Side-chain requirements of a minibinder against Coenzyme PQQ synthesis D

The site on Coenzyme PQQ synthesis D, from Alphaproteobacteria, posed a mixed chemical problem. It presented a strand edge with backbone groups available for hydrogen bonding, and aliphatic side chains interspersed with basic and acidic ones. A binder had to cover the nonpolar surface while accommodating charges of both signs.

Target sequence: MSETAQAPGQGVGQGSGIVPRLPRGVRLKFDETRGQWLLLAPERLVKVDDIAVAILKRCDGVATIEAIVEDLAATFAADRAQIDADVRRLLNELAAKRMVDL

Starting binder sequence: QKIYEGEPDPDDPNVSRFPIKGFELNTENRVRVRDKNGNIHEFIVIIEKDGDDYKVSIRDVDEPDPNDYVEIPSKSGYFYIQIL

Predicted structure:
Amino acid sequence: MSETAQAPGQGVGQGSGIVPRLPRGVRLKFDETRGQWLLLAPERLVKVDDIAVAILKRCDGVATIEAIVEDLAATFAADRAQIDADVRRLLNELAAKRMVDL
Amino acid sequence: QKIYEGEPDPDDPNVSRFPIKGFELNTENRVRVRDKNGNIHEFIVIIEKDGDDYKVSIRDVDEPDPNDYVEIPSKSGYFYIQIL
């Protein structure tokens, strides 16, 4: 009977809706001749592997990182926690180079 | 055709940085990019002036079509290539 209703003291869910997108002037381009993908930006060219492509194709400015991870976990036979770590690592690296907006 | 070695970018040593100064313009140049495992990847690069800036056309060295380049601009006098 001494249960006290408390205001939430935790920021659970606060700021959890990071929605990644490719900035203006940054694009994925498929090289049809070689069957490989390039990430192109001012002054920068990055040869990306298939996992990076799967992540970057989902960076549409609508899906949250959490939604991207859920979709990838449903698509690939991989541990969700590992997918989450790999997605966040890639996006943080590219954001530091201004190749992804977070 | 000269061969240019990329320098490790101070901000990320897995990125190859190329100062445009010293490149021959309007002709094919071969550049070398080192990946994180130490493997060398080679590209053909053509650099053209574009007003006060540069236009950098890049293709894989093994591309048989001499017109199959991607283009990126450079305002800083550098361009960067990385292999993930």

In the starting design, binder Tyr80, Gln82 and Leu84 paired with the target backbone at Glu43, Leu45 and Lys47. Binder Val70 and Ile72 covered target Leu40 and its neighbours, while an acidic binder loop lay beside target Asp31, Thr33 and Arg34. All structures and binding outcomes described here were computed, not measured. Each mutant was compared with the baseline, the best design up to that point.

1. Q82L was predicted to be deleterious and was not retained. Like the original glutamine in the binder's last strand, leucine paired with the backbone of target Leu45 and Lys47 and rested against Val46. It also reached target Lys97, whose charged group may prefer a polar neighbour.

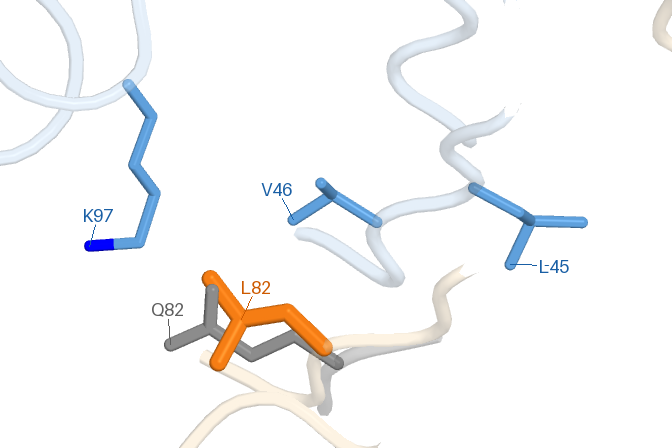
Q82L beside target Leu45, Val46 and Lys97, with the old side chain gray, the new one orange and target residues blue. Throughout, dashed lines are the polar contacts of just the one model drawn; the text goes by what most predictions agree on, which may be fewer bonds.

2. With D62E+S74K, predicted affinity fell sharply, and the baseline stood. Binder loop residue Asp62 had made a backbone hydrogen bond to target Arg34, while strand residue Ser74 had only grazed target Glu43. The mutant could not be placed reliably on the target, so the loss could not be traced to either longer side chain.

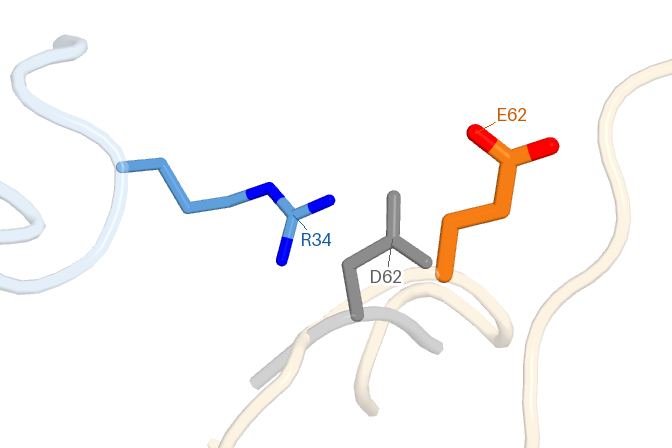
D62E beside target Arg34.

3. I81D+L84K was expected to be a much weaker binder and was discarded. Binder Ile81, in the last strand, had lightly touched target Leu45, and the terminal Leu84 had lain against target Val46 and Val48. No dependable complex emerged, plausibly because charged groups are costly to bury where aliphatic ones had been.

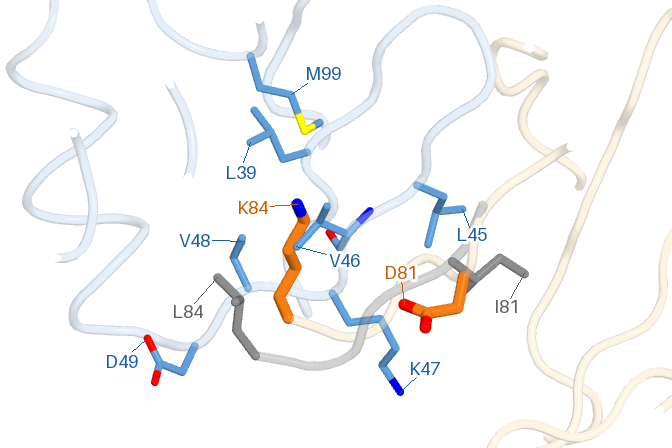
I81D+L84K overlaid on the baseline pose, near target Leu45, Val46, Lys47 and Val48.

4. D12Y+D60S was predicted to be neutral and was not adopted. At binder loop position 12, tyrosine exchanged a salt bridge to target Lys97 for packing and a hydrogen bond to the Ala96 backbone. Serine at strand position 60 gave up the bridge to target Lys47, and binder Phe43 and Asp68 also lost contacts. Gains and losses may have cancelled.

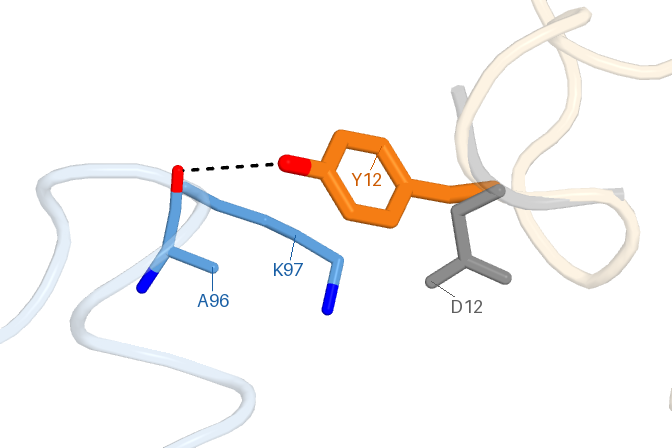
D12Y beside target Ala96 and Lys97.

5. Predicted binding was improved by E63D+D68N, which became the baseline. Both binder loop residues had held a negative charge near target Asp31. Asn68 now hydrogen-bonded to that aspartate while keeping its bond to target Thr33. Binder Asp63 remained near Asp31, losing its salt bridge to target Arg34 but bonding to Thr33. Relief of repulsion at position 68 was a likely explanation, although neither substitution was tested alone.

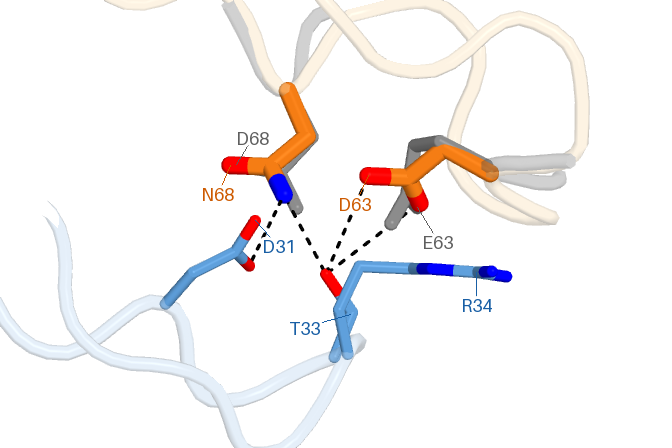
E63D+D68N beside target Asp31, Thr33 and Arg34.

6. I58T+D60E reduced predicted binding and was set aside. In the binder's fourth strand, Ile58 had packed against target Leu45, which the smaller, more polar threonine scarcely reached. Binder Glu60 preserved salt bridges to target Arg34 and Lys47, but binder Asp62 and Phe43 lost their respective contacts with those residues. Diminished nonpolar packing may have contributed.

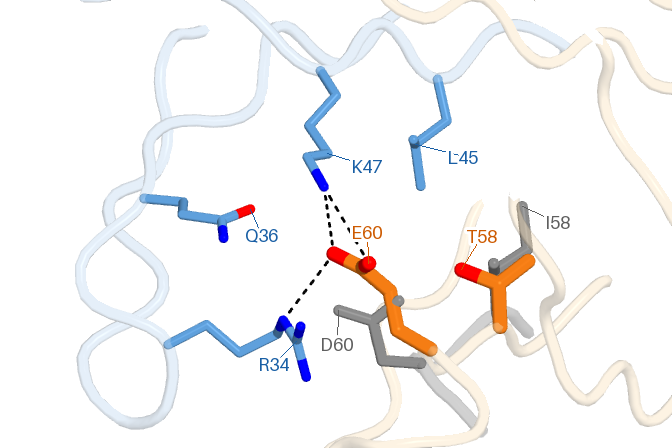
I58T+D60E beside target Arg34, Gln36, Leu45 and Lys47.

7. Y80Q+L84F was predicted to be strongly deleterious and was dropped. Binder Tyr80 had lain against target Glu43 and Arg44 at one end of the paired strand, with binder Leu84 against the target valines at the other. The mutant's placement was uncertain; either the lost aromatic surface or the added terminal bulk could have disturbed the pairing.

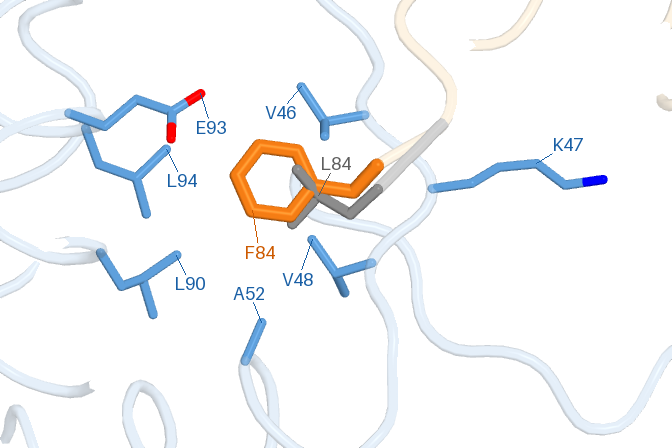
L84F among target Val46, Val48, Ala52, Leu90 and Leu94.

8. K75H alone lowered predicted affinity greatly and was not kept. Binder Lys75, in a loop, had made a backbone hydrogen bond to target Glu43. Histidine could in principle do the same, and without a trustworthy model of the complex, the contacts did not explain the loss.

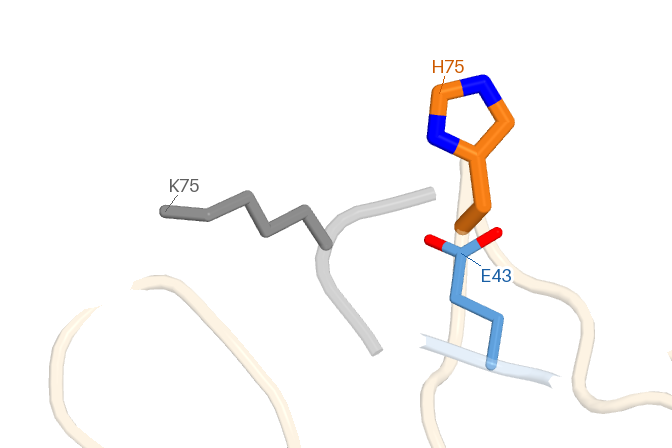
K75H overlaid on the baseline pose, beside target Glu43.

9. E71R+S76N was expected to be a far weaker binder, leaving the baseline in place. Binder strand residue Glu71 had only brushed target Arg27, whereas loop residue Ser76 had held target Glu43 through backbone and side-chain hydrogen bonds. No reliable binding geometry was obtained. Asparagine may have fitted the loop poorly, or the new arginine may have repelled target Arg27.

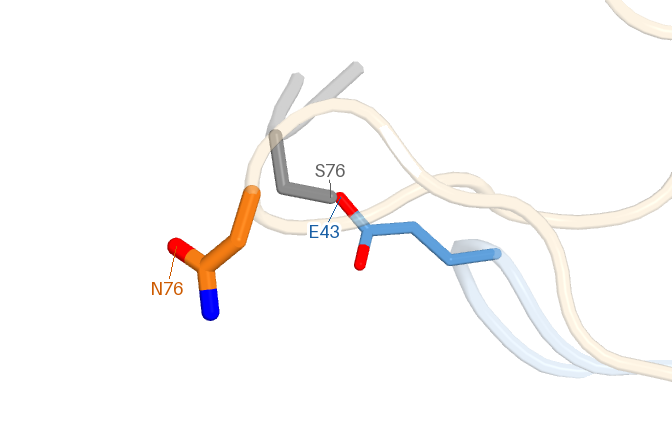
S76N overlaid on the baseline pose, beside target Glu43.

10. Predicted binding was greatly reduced by I83L+L84Y, which was rejected. Binder Leu83 touched target Lys47 as isoleucine had. Binder Tyr84 kept the backbone pairing and the contact with target Val46, but left Val48 for Leu90 and Glu93, hydrogen-bonding to the latter. The new contacts perhaps compensated poorly for leucine's aliphatic fit, though position 83 may also have mattered.

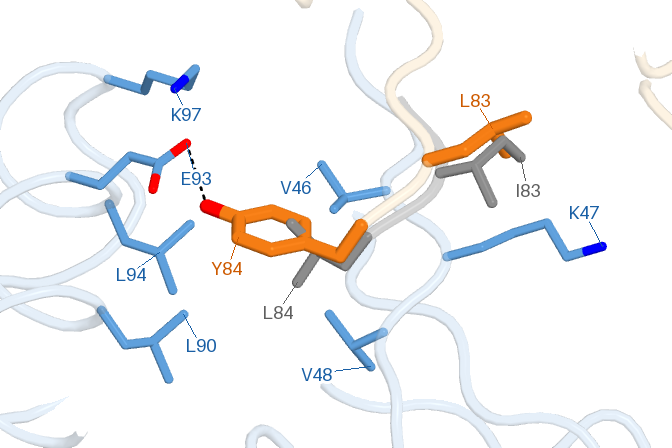
I83L+L84Y among target Val46, Lys47, Val48, Leu90 and Glu93.

11. P64S+K75R left predicted binding essentially unchanged and was not carried forward. Binder loop position 64 made only marginal contact before and after, and Arg75 preserved the backbone hydrogen bond to target Glu43. Taken with K75H, this suggested that position 75 suits a long, positively charged side chain.

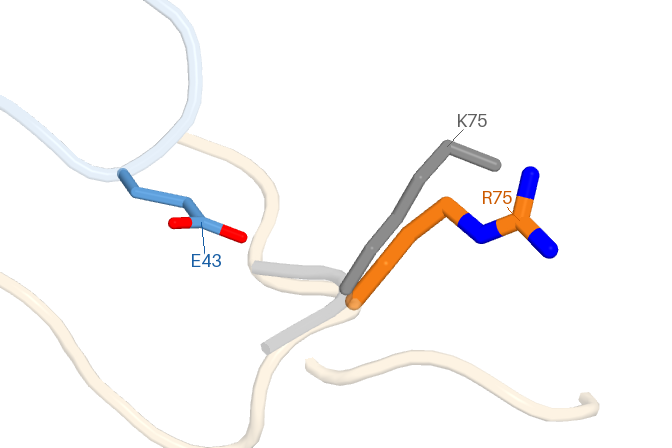
K75R beside target Glu43.

12. Predicted affinity rose with D60E+Q82E, and both were carried forward. Binder Glu82 retained its strand pairing and added a salt bridge to target Lys97. Binder Glu60 kept the bridges to target Arg34 and Lys47 and hydrogen-bonded to Gln36, although binder Asp62 lost its backbone bond. Long acidic side chains appeared to suit these basic surroundings, but neither could be credited alone. The result also pointed to I58T as the likelier liability in mutant 6.

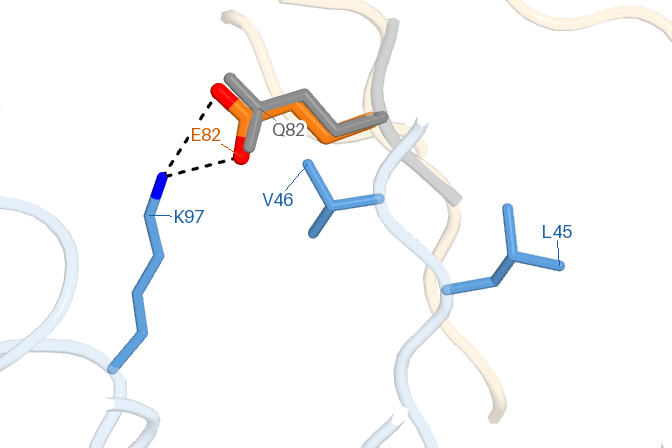
Q82E beside target Leu45, Val46 and Lys97.

13. D65I+P73A was predicted to be highly deleterious and was discarded. Binder Ile65 packed against target Thr33, which the original loop aspartate had hardly touched. In the binder's fifth strand, Ala73 kept the backbone bond to target Glu43 but lost proline's contact with Pro42, and binder Ile72 parted from target Leu40. The rigid proline ring may have held this segment in place.

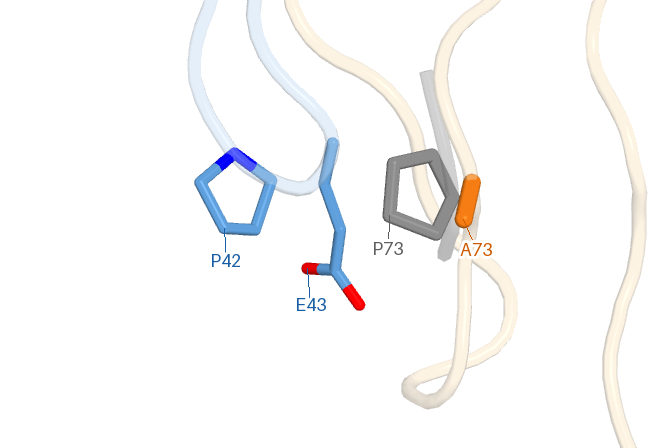
P73A beside target Pro42 and Glu43.

14. G22E was predicted to be strongly beneficial and entered the baseline. Neither glycine nor glutamate at this binder loop position had a persistent contact with the target, so the interface offered no explanation. Reduced loop flexibility or long-range electrostatics remained conjectures.

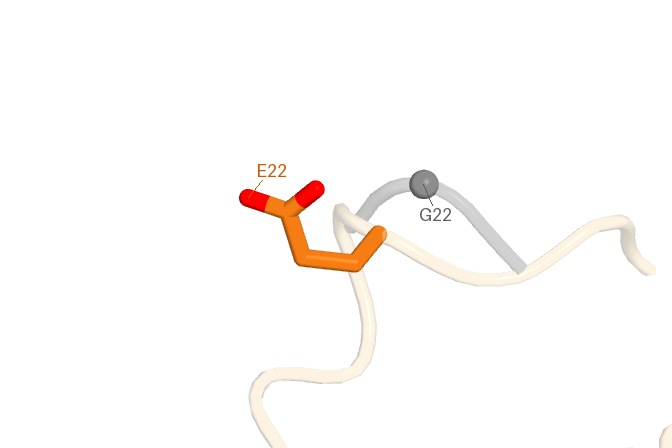
G22E, with no target residue close enough to be drawn.

15. With D9E, predicted binding was effectively unchanged, and the baseline was kept. Binder loop residue Asp9 had scarcely reached target Arg44, whereas the longer glutamate formed a salt bridge with it. The cost of desolvating and ordering the pair may have offset their attraction.

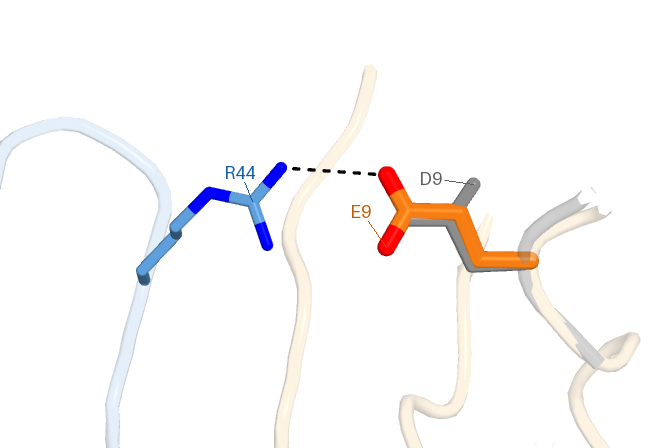
D9E beside target Arg44.

16. R30I+E82Q was predicted to be neutral and was not adopted. Binder strand position 30 had no lasting target contact with either side chain. Binder Gln82 replaced the salt bridge with hydrogen bonds to target Glu93 and Lys97, while binder Asp12 came near the like-charged Glu93. Together with Q82L, this suggested that polarity mattered more than charge at position 82.

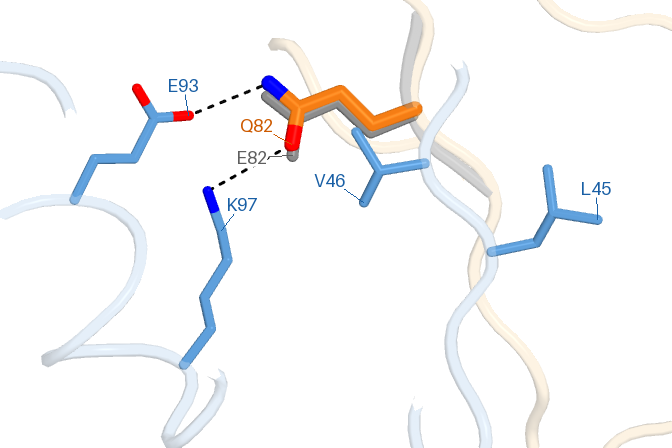
E82Q beside target Leu45, Val46, Glu93 and Lys97.

The best design overall was mutant 14, which carried G22E+D60E+E63D+D68N+Q82E. It was expected to be a far stronger binder than the starting design, and its interface was modelled with confidence.

Final binder sequence: QKIYEGEPDPDDPNVSRFPIKEFELNTENRVRVRDKNGNIHEFIVIIEKDGDDYKVSIREVDDPDPNNYVEIPSKSGYFYIEIL

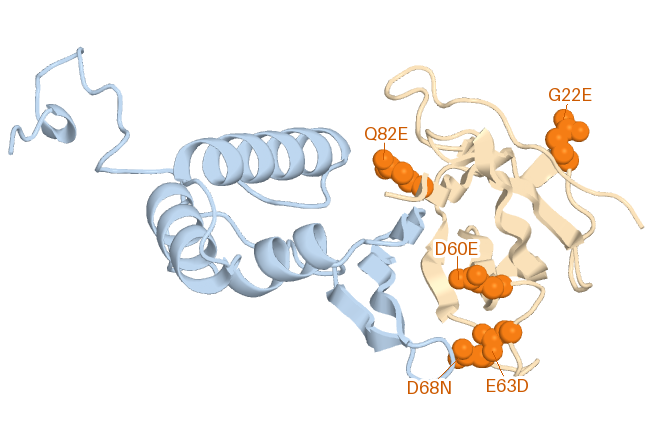
The final complex, with the target pale blue, the binder pale orange and side chains that differ from the start as orange spheres.

The predictions favoured a binder that paired with the target's strand edge through positions 80, 82 and 84, with nonpolar support from binder Ile58, Val70, Ile72 and Pro73. They favoured keeping binder Ser76, Tyr80, Ile81 and Leu84, although that evidence came from paired substitutions, and positions 70 and 72 were never varied. Around this core, the preferred binder had glutamate at 60 facing target Arg34 and Lys47, a neutral amide at 68 beside target Asp31, and glutamate or glutamine at 82 near target Lys97. Lysine or arginine suited position 75, and glutamate was favoured at 22 despite lying outside the interface. The predictions argued against leucine at 82 and histidine at 75 and, less directly, against smaller side chains at 58 or 73 and charged or aromatic ones at 84.